Biochemist: A target lysine lies against the tryptophan in this antibody's CDR-H3, uncomfortably near one of the antibody's own lysines. The target is a Pseudoalteromonas phage head-tail adaptor: MYRLRASQKRHRAKLFNEEKVQGKRGDSKKLVLLSTVKGLFIKKRGDKDSTDSLEVSTAQATFSCDYRANFESVVCIEVGGIRYNVSDVTNVDLANVKLMFDLERNL

The starting Fv is: VH: EVQLVESGGGLIQPGGSLRLSCSASEFSVQYNKMTWVRQAPGKGLEWVSIIYTKGDTYYADSVKGRFSISRDDSRNTLYLQMNSLRAEDTAVYYCARVRVPWRGDHSYGRLRIWGQGTMVTVSS VL: QSALTQPPSASGSPGQSVTISCTGTRSDVGDINYLSWYQQHPGKAPKLIISEVSKRQSGVPARFSGSKSGNRASLTVSGLQTEDEADYYCSSEGSDGYSQVFGTGTKVTVL

Structure prediction before any mutation:
């Protein structure tokens, strides 16, 4: 059961949920700021394991932060002014201590 | 690792009932959209049902009124209650987590995390 | 009868290109701009390989590509390998906004 150390939480991130907005021609959704937190942002690079397959058409990264229950529903994270879609979320060891977000965005 | 494991499949007579379970590892079913998809032997994939994080449920017309999707948040388990089973319900049943890329005003499901499936056979 | 129609089979020799079409034929298919492709090997669960028409998922080889024109999406495997022998399904959201529509499926055979 490993928490992120304070020294690892270097990056400020805006966490967004989506909210359904009623419209005349069907429902729409908007991003709603849920929280701003500090965590660990790691941009995926073309390391040796990644160079055995061609880079996909999206940039990939991870963001980790302390667990909060409603953060599992986060759909979008903004770090350094750049927005990423959340492709997957993990409650590490189902321990309610650390969340890890797999992130992607179009290039 | 994020995983889903289905159980509860088996052989049942037409008109019978069966409850499938889907246990989740490393994420909470409560805070994620979850879906059931089935595949008859030698046939294609067919969407069955979905449950939203706020508890809203939806069903394919072929199962509406007979099947019920639910979850037990304390056990971190998704369920599919299947009643009034018919021969055409014979299939492998998969659970999957729905993740949606943000694209403005709509969300569209991506099924990246699937279980291994559990076989349901409805036969006399 | 699925609202997304695929050819039942396609084949090619190793190194060749194979293209699979997926055509929306009914009004109950939602926005095809969000169409996905799934690969399924025998006895295995489907695996998402492409989302939003053309976005390869992490770990998917670059030889897989997707495109669309009108109500027709295409998956192309441009350097066919033996491990690509599998069933392939396109999928889109239903026009109801909550259902998932799967294509009829295509068996790809590597000769």

Structural biologist: All structures and outcomes here are predictions, and real binding may differ. Numbering is sequential along each chain. HC and LC mark the antibody's heavy and light chains; unprefixed residues are the target's.

Biochemist: How does HC p.Pro101Leu affect recognition? This CDR-H3 proline only grazes Asn85.

Structural biologist: Predicted recognition improves, making this the current lead. The leucine packs against Asn85, while HC Trp102 gains a hydrogen bond to Glu18 and contact with Cys76. Removing proline's constraint may let the loop settle.

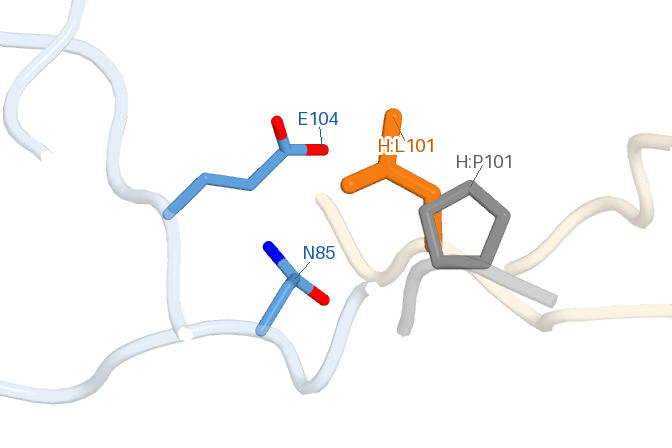
HC p.Pro101Leu near Asn85 and Glu104, with the old side chain gray, the new one orange and target residues blue. Dashes in these pictures mark polar contacts in a single prediction; the discussion ignores those that don't recur across predictions.

Biochemist: Does HC p.Gly109Tyr + LC p.Gln57Arg + LC p.Tyr98Asp change its hold? These positions, in CDR-H3, CDR-L2 and CDR-L3, have no stable contacts.

Structural biologist: It is predicted to hold better, and all three stay. HC Tyr109 hydrogen-bonds to Lys29, LC Arg57 forms a salt bridge with Glu104, and LC Asp98 forms one with Lys20. Complementary charges plausibly help, though no mutation can be credited alone.

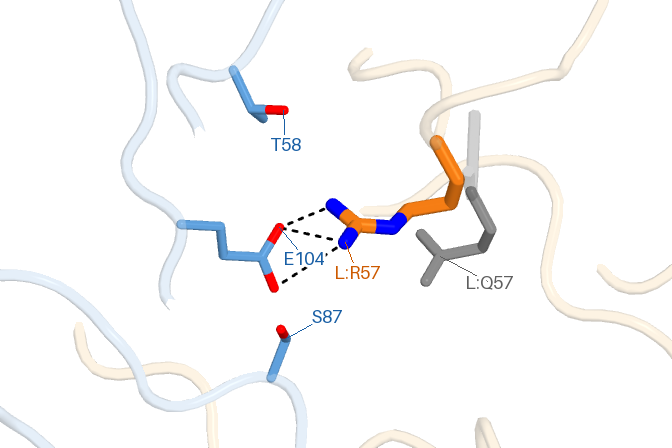
LC p.Gln57Arg with Thr58, Ser87 and Glu104.

Biochemist: How would HC p.Lys54His + HC p.Val100Tyr + LC p.Gly97Gln fare? HC Lys54 in CDR-H2 pairs with Glu19, HC Val100 brushes Glu18, Val75 and Asn85, and LC Gly97's backbone bonds to Lys29.

Structural biologist: Likely worse than the current lead. The replacements merely skim the target, and the Glu19 and Lys20 salt bridges and that backbone bond disappear. Bulkier residues may displace the loops.

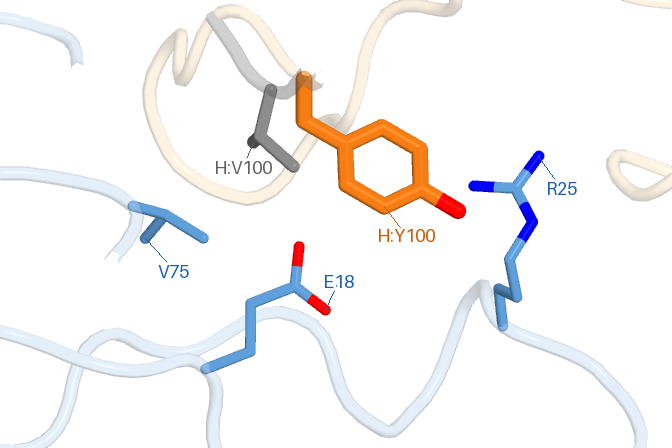
HC p.Val100Tyr with Glu18, Arg25 and Val75.

Biochemist: What about HC p.Ser28Thr? This CDR-H1 serine bonds to Glu72 through backbone and side chain.

Structural biologist: Predicted recognition is essentially unchanged, so serine stays. Threonine keeps both bonds, presumably because it also offers a hydroxyl.

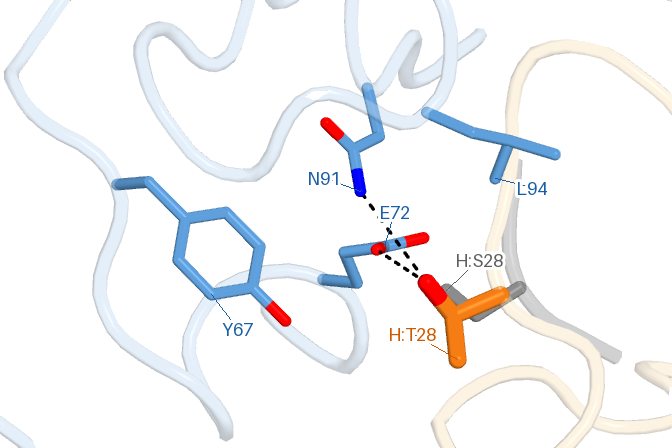
HC p.Ser28Thr with Tyr67, Glu72, Asn91 and Leu94.

Biochemist: Does HC p.Tyr58Glu + HC p.Gly104Trp + LC p.Lys55Ser alter the grip? HC Tyr58 in CDR-H2 bonds to Lys20, HC Gly104's backbone bonds to Arg83, and LC Lys55 in CDR-L2 rests against Asn106.

Structural biologist: The modelled grip weakens, so we discard it. LC Ser55 hydrogen-bonds to Asn106, but both HC replacements lose contact, which probably outweighs that bond.

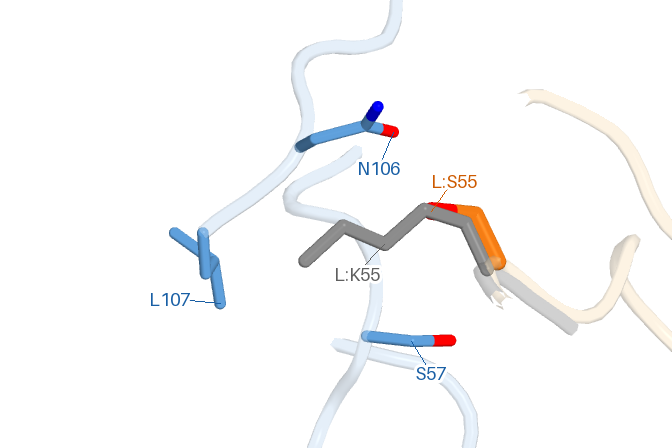
LC p.Lys55Ser with Ser57, Asn106 and Leu107.

Biochemist: How would HC p.Thr53Ile compare? This CDR-H2 threonine hardly reaches Ser73.

Structural biologist: Likely on par with the current lead, which stands. Isoleucine packs against Ser73, but a small polar partner probably offers little hydrophobic reward.

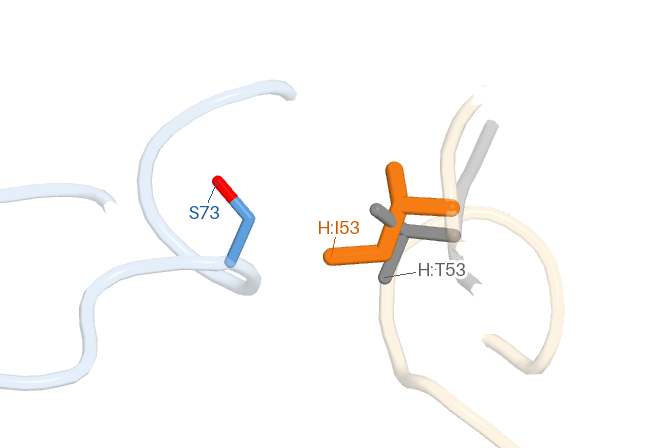
HC p.Thr53Ile with Ser73.

Biochemist: And HC p.Phe27Thr + HC p.Leu101Pro + LC p.Arg57Asn? HC Phe27 in CDR-H1 grazes Glu72, Val89, Asn91 and Leu94; HC Leu101 contacts Asn85; LC Arg57 pairs with Glu104.

Structural biologist: Predicted recognition suffers badly, so none is kept. HC Thr27 only brushes Glu72, and the salt bridge goes. Proline still packs against Asn85, but HC Trp102 loses its Glu18 bond and Cys76 contact, suggesting leucine works through its neighbour. The blame cannot be apportioned.

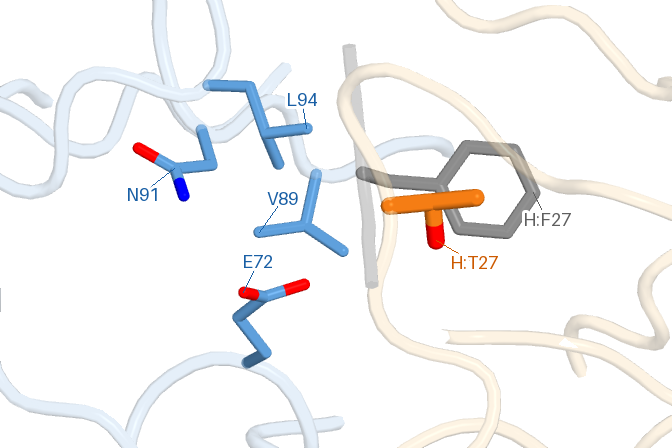
HC p.Phe27Thr with Glu72, Val89, Asn91 and Leu94.

Biochemist: Does HC p.Ile113Gln change the hold? This isoleucine, ending CDR-H3, lightly touches Asp88.

Structural biologist: Not really, in the prediction, so isoleucine stays. Glutamine bonds to Asp88, but HC Asn32 loses its bond to Glu72, perhaps cancelling the gain.

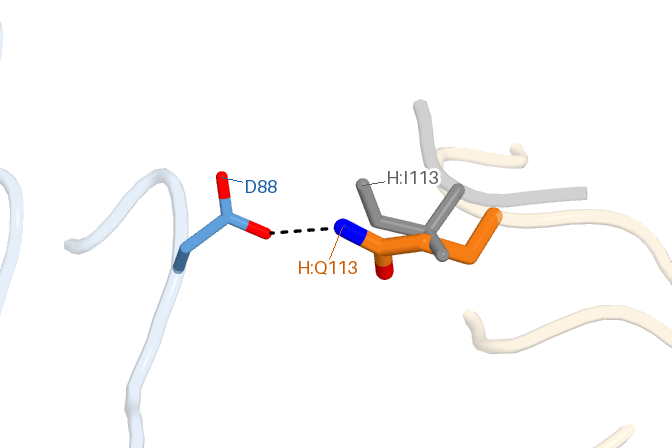
HC p.Ile113Gln with Asp88.

Biochemist: How would HC p.Trp102Arg + HC p.Ser107Trp + HC p.Arg110Asn fare, all in CDR-H3? The tryptophan covers Glu18, Lys29, Lys30, Leu31 and Cys76, bonding to Glu18 and Asn85. The serine bonds to Glu18, and the arginine pairs with Glu104.

Structural biologist: Likely worse, so the current lead stands. HC Trp107 takes over much of that patch, but HC Arg102 touches Leu31 with its charge near Arg83, and HC Asn110 contacts nothing. Repulsion and the lost salt bridge may outweigh the recovered packing.

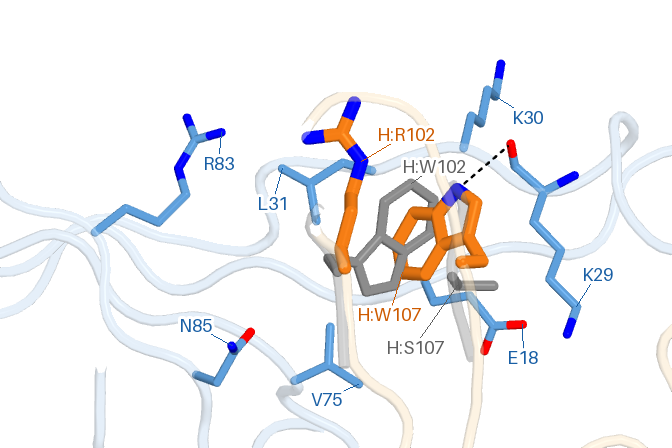
HC p.Trp102Arg + HC p.Ser107Trp with Glu18, Lys29, Lys30, Leu31, Val75, Arg83 and Asn85.

Biochemist: What does HC p.Lys33Gln do to recognition? This CDR-H1 lysine forms a salt bridge with Glu18.

Structural biologist: Predicted recognition improves, and this becomes the current lead. Glutamine hydrogen-bonds to Glu18, while HC Tyr52 gains packing against Lys29 and HC Tyr31 against Ser73. The lysine lies near Lys29 in several earlier models, so a neutral donor probably avoids repulsion.

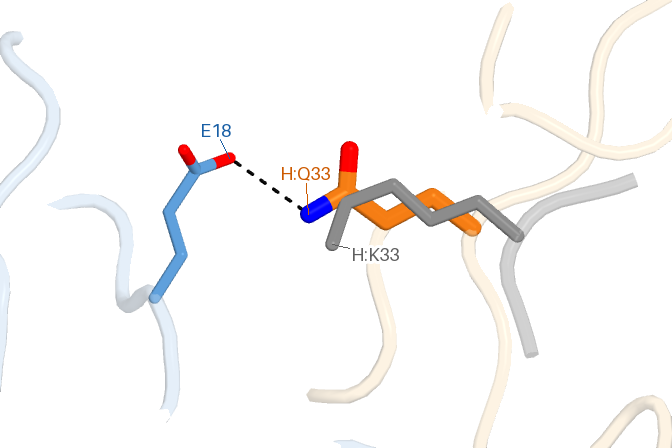
HC p.Lys33Gln with Glu18.

Biochemist: Does HC p.Lys54Asp change the grip? The lysine both packs and pairs with Glu19.

Structural biologist: It is predicted to hold far less well, so lysine stays. Aspartate makes no lasting contact, and HC Gln33 loses Glu18. Histidine also loses the salt bridge, so Glu19 seems to need a long, positive partner.

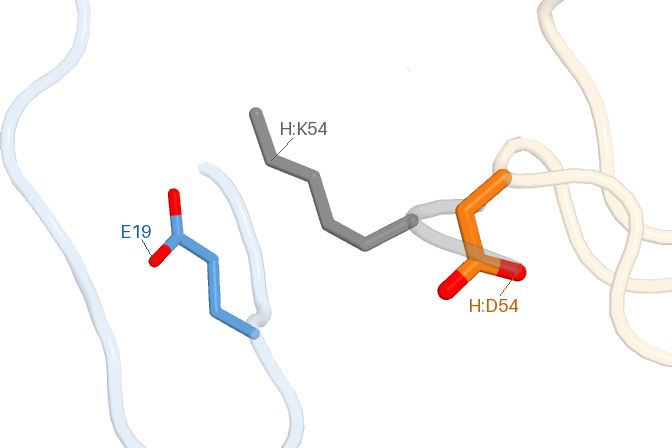
HC p.Lys54Asp with Glu19.

Biochemist: How would HC p.Tyr31Arg + HC p.Tyr52Thr + HC p.Ser107Arg compare? HC Tyr31 in CDR-H1 lies against helical Ala69, Asn70, Glu72 and Ser73. HC Tyr52 in CDR-H2 contacts Lys20 and Lys29, and HC Ser107 contacts Glu18 and Lys29.

Structural biologist: Likely far worse, and we drop it. The antibody shifts: HC Arg31 pairs with Asp88, HC Thr52 touches nothing, and HC Arg107 pairs with Glu18 but crowds positive Lys29. HC Ser28 releases Glu72. New salt bridges apparently cannot replace the aromatic packing.

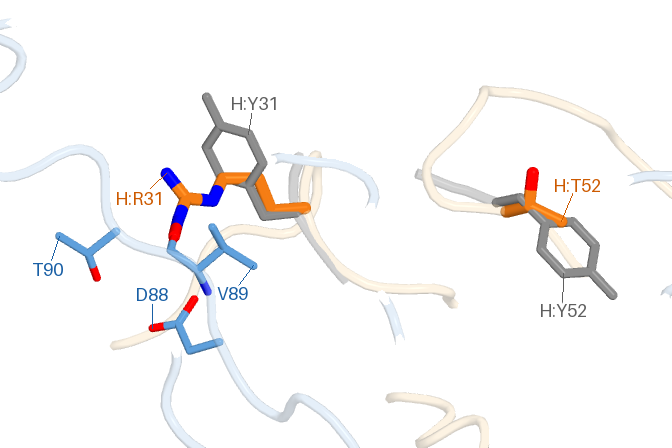
HC p.Tyr31Arg + HC p.Tyr52Thr with Asp88, Val89 and Thr90, the old binder overlaid on the new pose.

Biochemist: And HC p.Gly104Asn? This CDR-H3 glycine bonds to Arg83 through its backbone.

Structural biologist: Predicted recognition suffers, so glycine stays. Asparagine loses that bond, as tryptophan does, and HC Trp102 loses its Glu18 bond and Cys76 contact. The loop may need a shape that glycine adopts most easily.

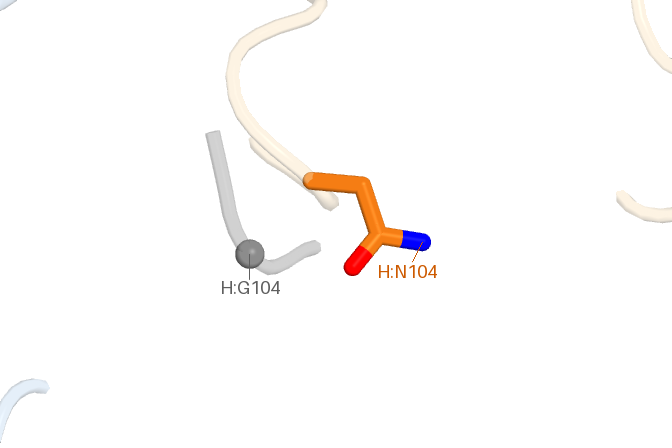
HC p.Gly104Asn, with the old binder overlaid on the new pose and no target residue close enough to draw.

Biochemist: Does LC p.Gly30Arg alter the hold? This CDR-L1 glycine has no stable contact.

Structural biologist: It is predicted to hold better and becomes the current lead. Arginine reaches Asp27 in a target loop, and that salt bridge apparently outweighs its proximity to Lys29.

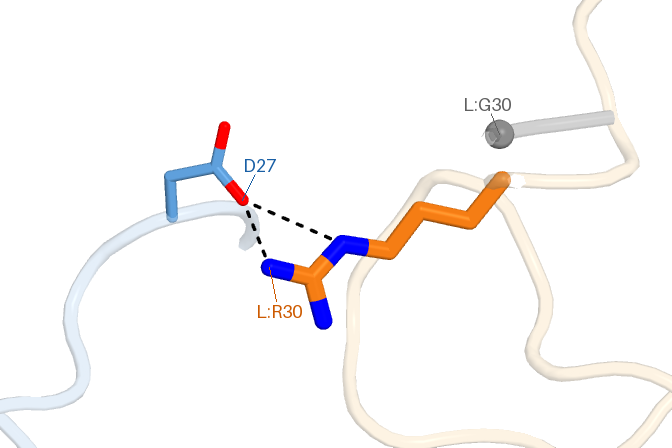
LC p.Gly30Arg with Asp27.

Biochemist: How would HC p.His106Tyr fare? This CDR-H3 histidine makes no lasting contact.

Structural biologist: Likely worse, so histidine stays. Tyrosine makes none either, and the contacts leave the decline unexplained.

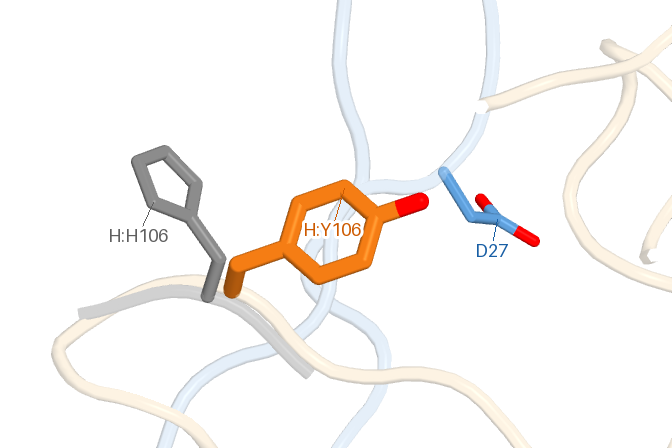
HC p.His106Tyr with Asp27.

Biochemist: Which candidate is best overall?

Structural biologist: The one carrying HC p.Lys33Gln + HC p.Pro101Leu + HC p.Gly109Tyr + LC p.Gly30Arg + LC p.Gln57Arg + LC p.Tyr98Asp. It is predicted to be far better than the start, with a confidently modelled interface: VH: EVQLVESGGGLIQPGGSLRLSCSASEFSVQYNQMTWVRQAPGKGLEWVSIIYTKGDTYYADSVKGRFSISRDDSRNTLYLQMNSLRAEDTAVYYCARVRVLWRGDHSYYRLRIWGQGTMVTVSS VL: QSALTQPPSASGSPGQSVTISCTGTRSDVRDINYLSWYQQHPGKAPKLIISEVSKRRSGVPARFSGSKSGNRASLTVSGLQTEDEADYYCSSEGSDGDSQVFGTGTKVTVL

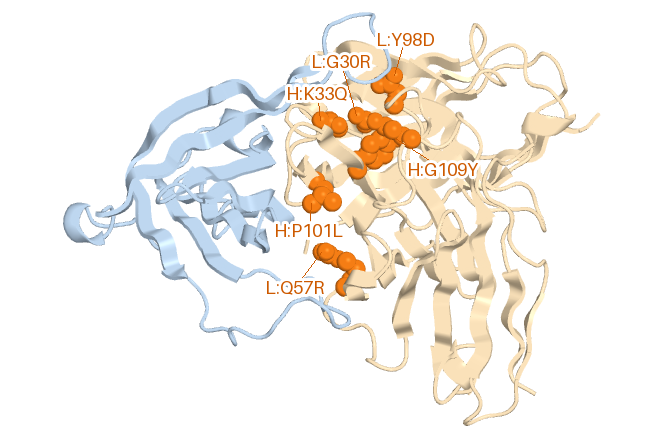
The final complex, with the target pale blue, the binder pale orange and side chains differing from the start as orange spheres.

Biochemist: So what does this target want?

Structural biologist: The predictions favor a CDR-H3 with HC Trp102 spread across Glu18 and Lys29 to Leu31, supported by HC Leu101 and flexible HC Gly104. They favor tyrosines at HC 31, 52 and 58, although these and the tryptophan are only replaced in combinations. A small hydroxyl at HC 28 suits Glu72, and a neutral donor at HC 33 suits Glu18.

Around these, they favor matched charges: HC Lys54 for Glu19, LC Arg30 for Asp27, LC Arg57 for Glu104, HC Arg97 and HC Arg112 for Asp88, and LC Asp98 for Lys20 and Arg25. They argue against an acid at HC 54, proline at HC 101, a side chain at HC 104, tyrosine at HC 106, and positive charge near Lys29 or Arg83 unless a salt bridge repays it.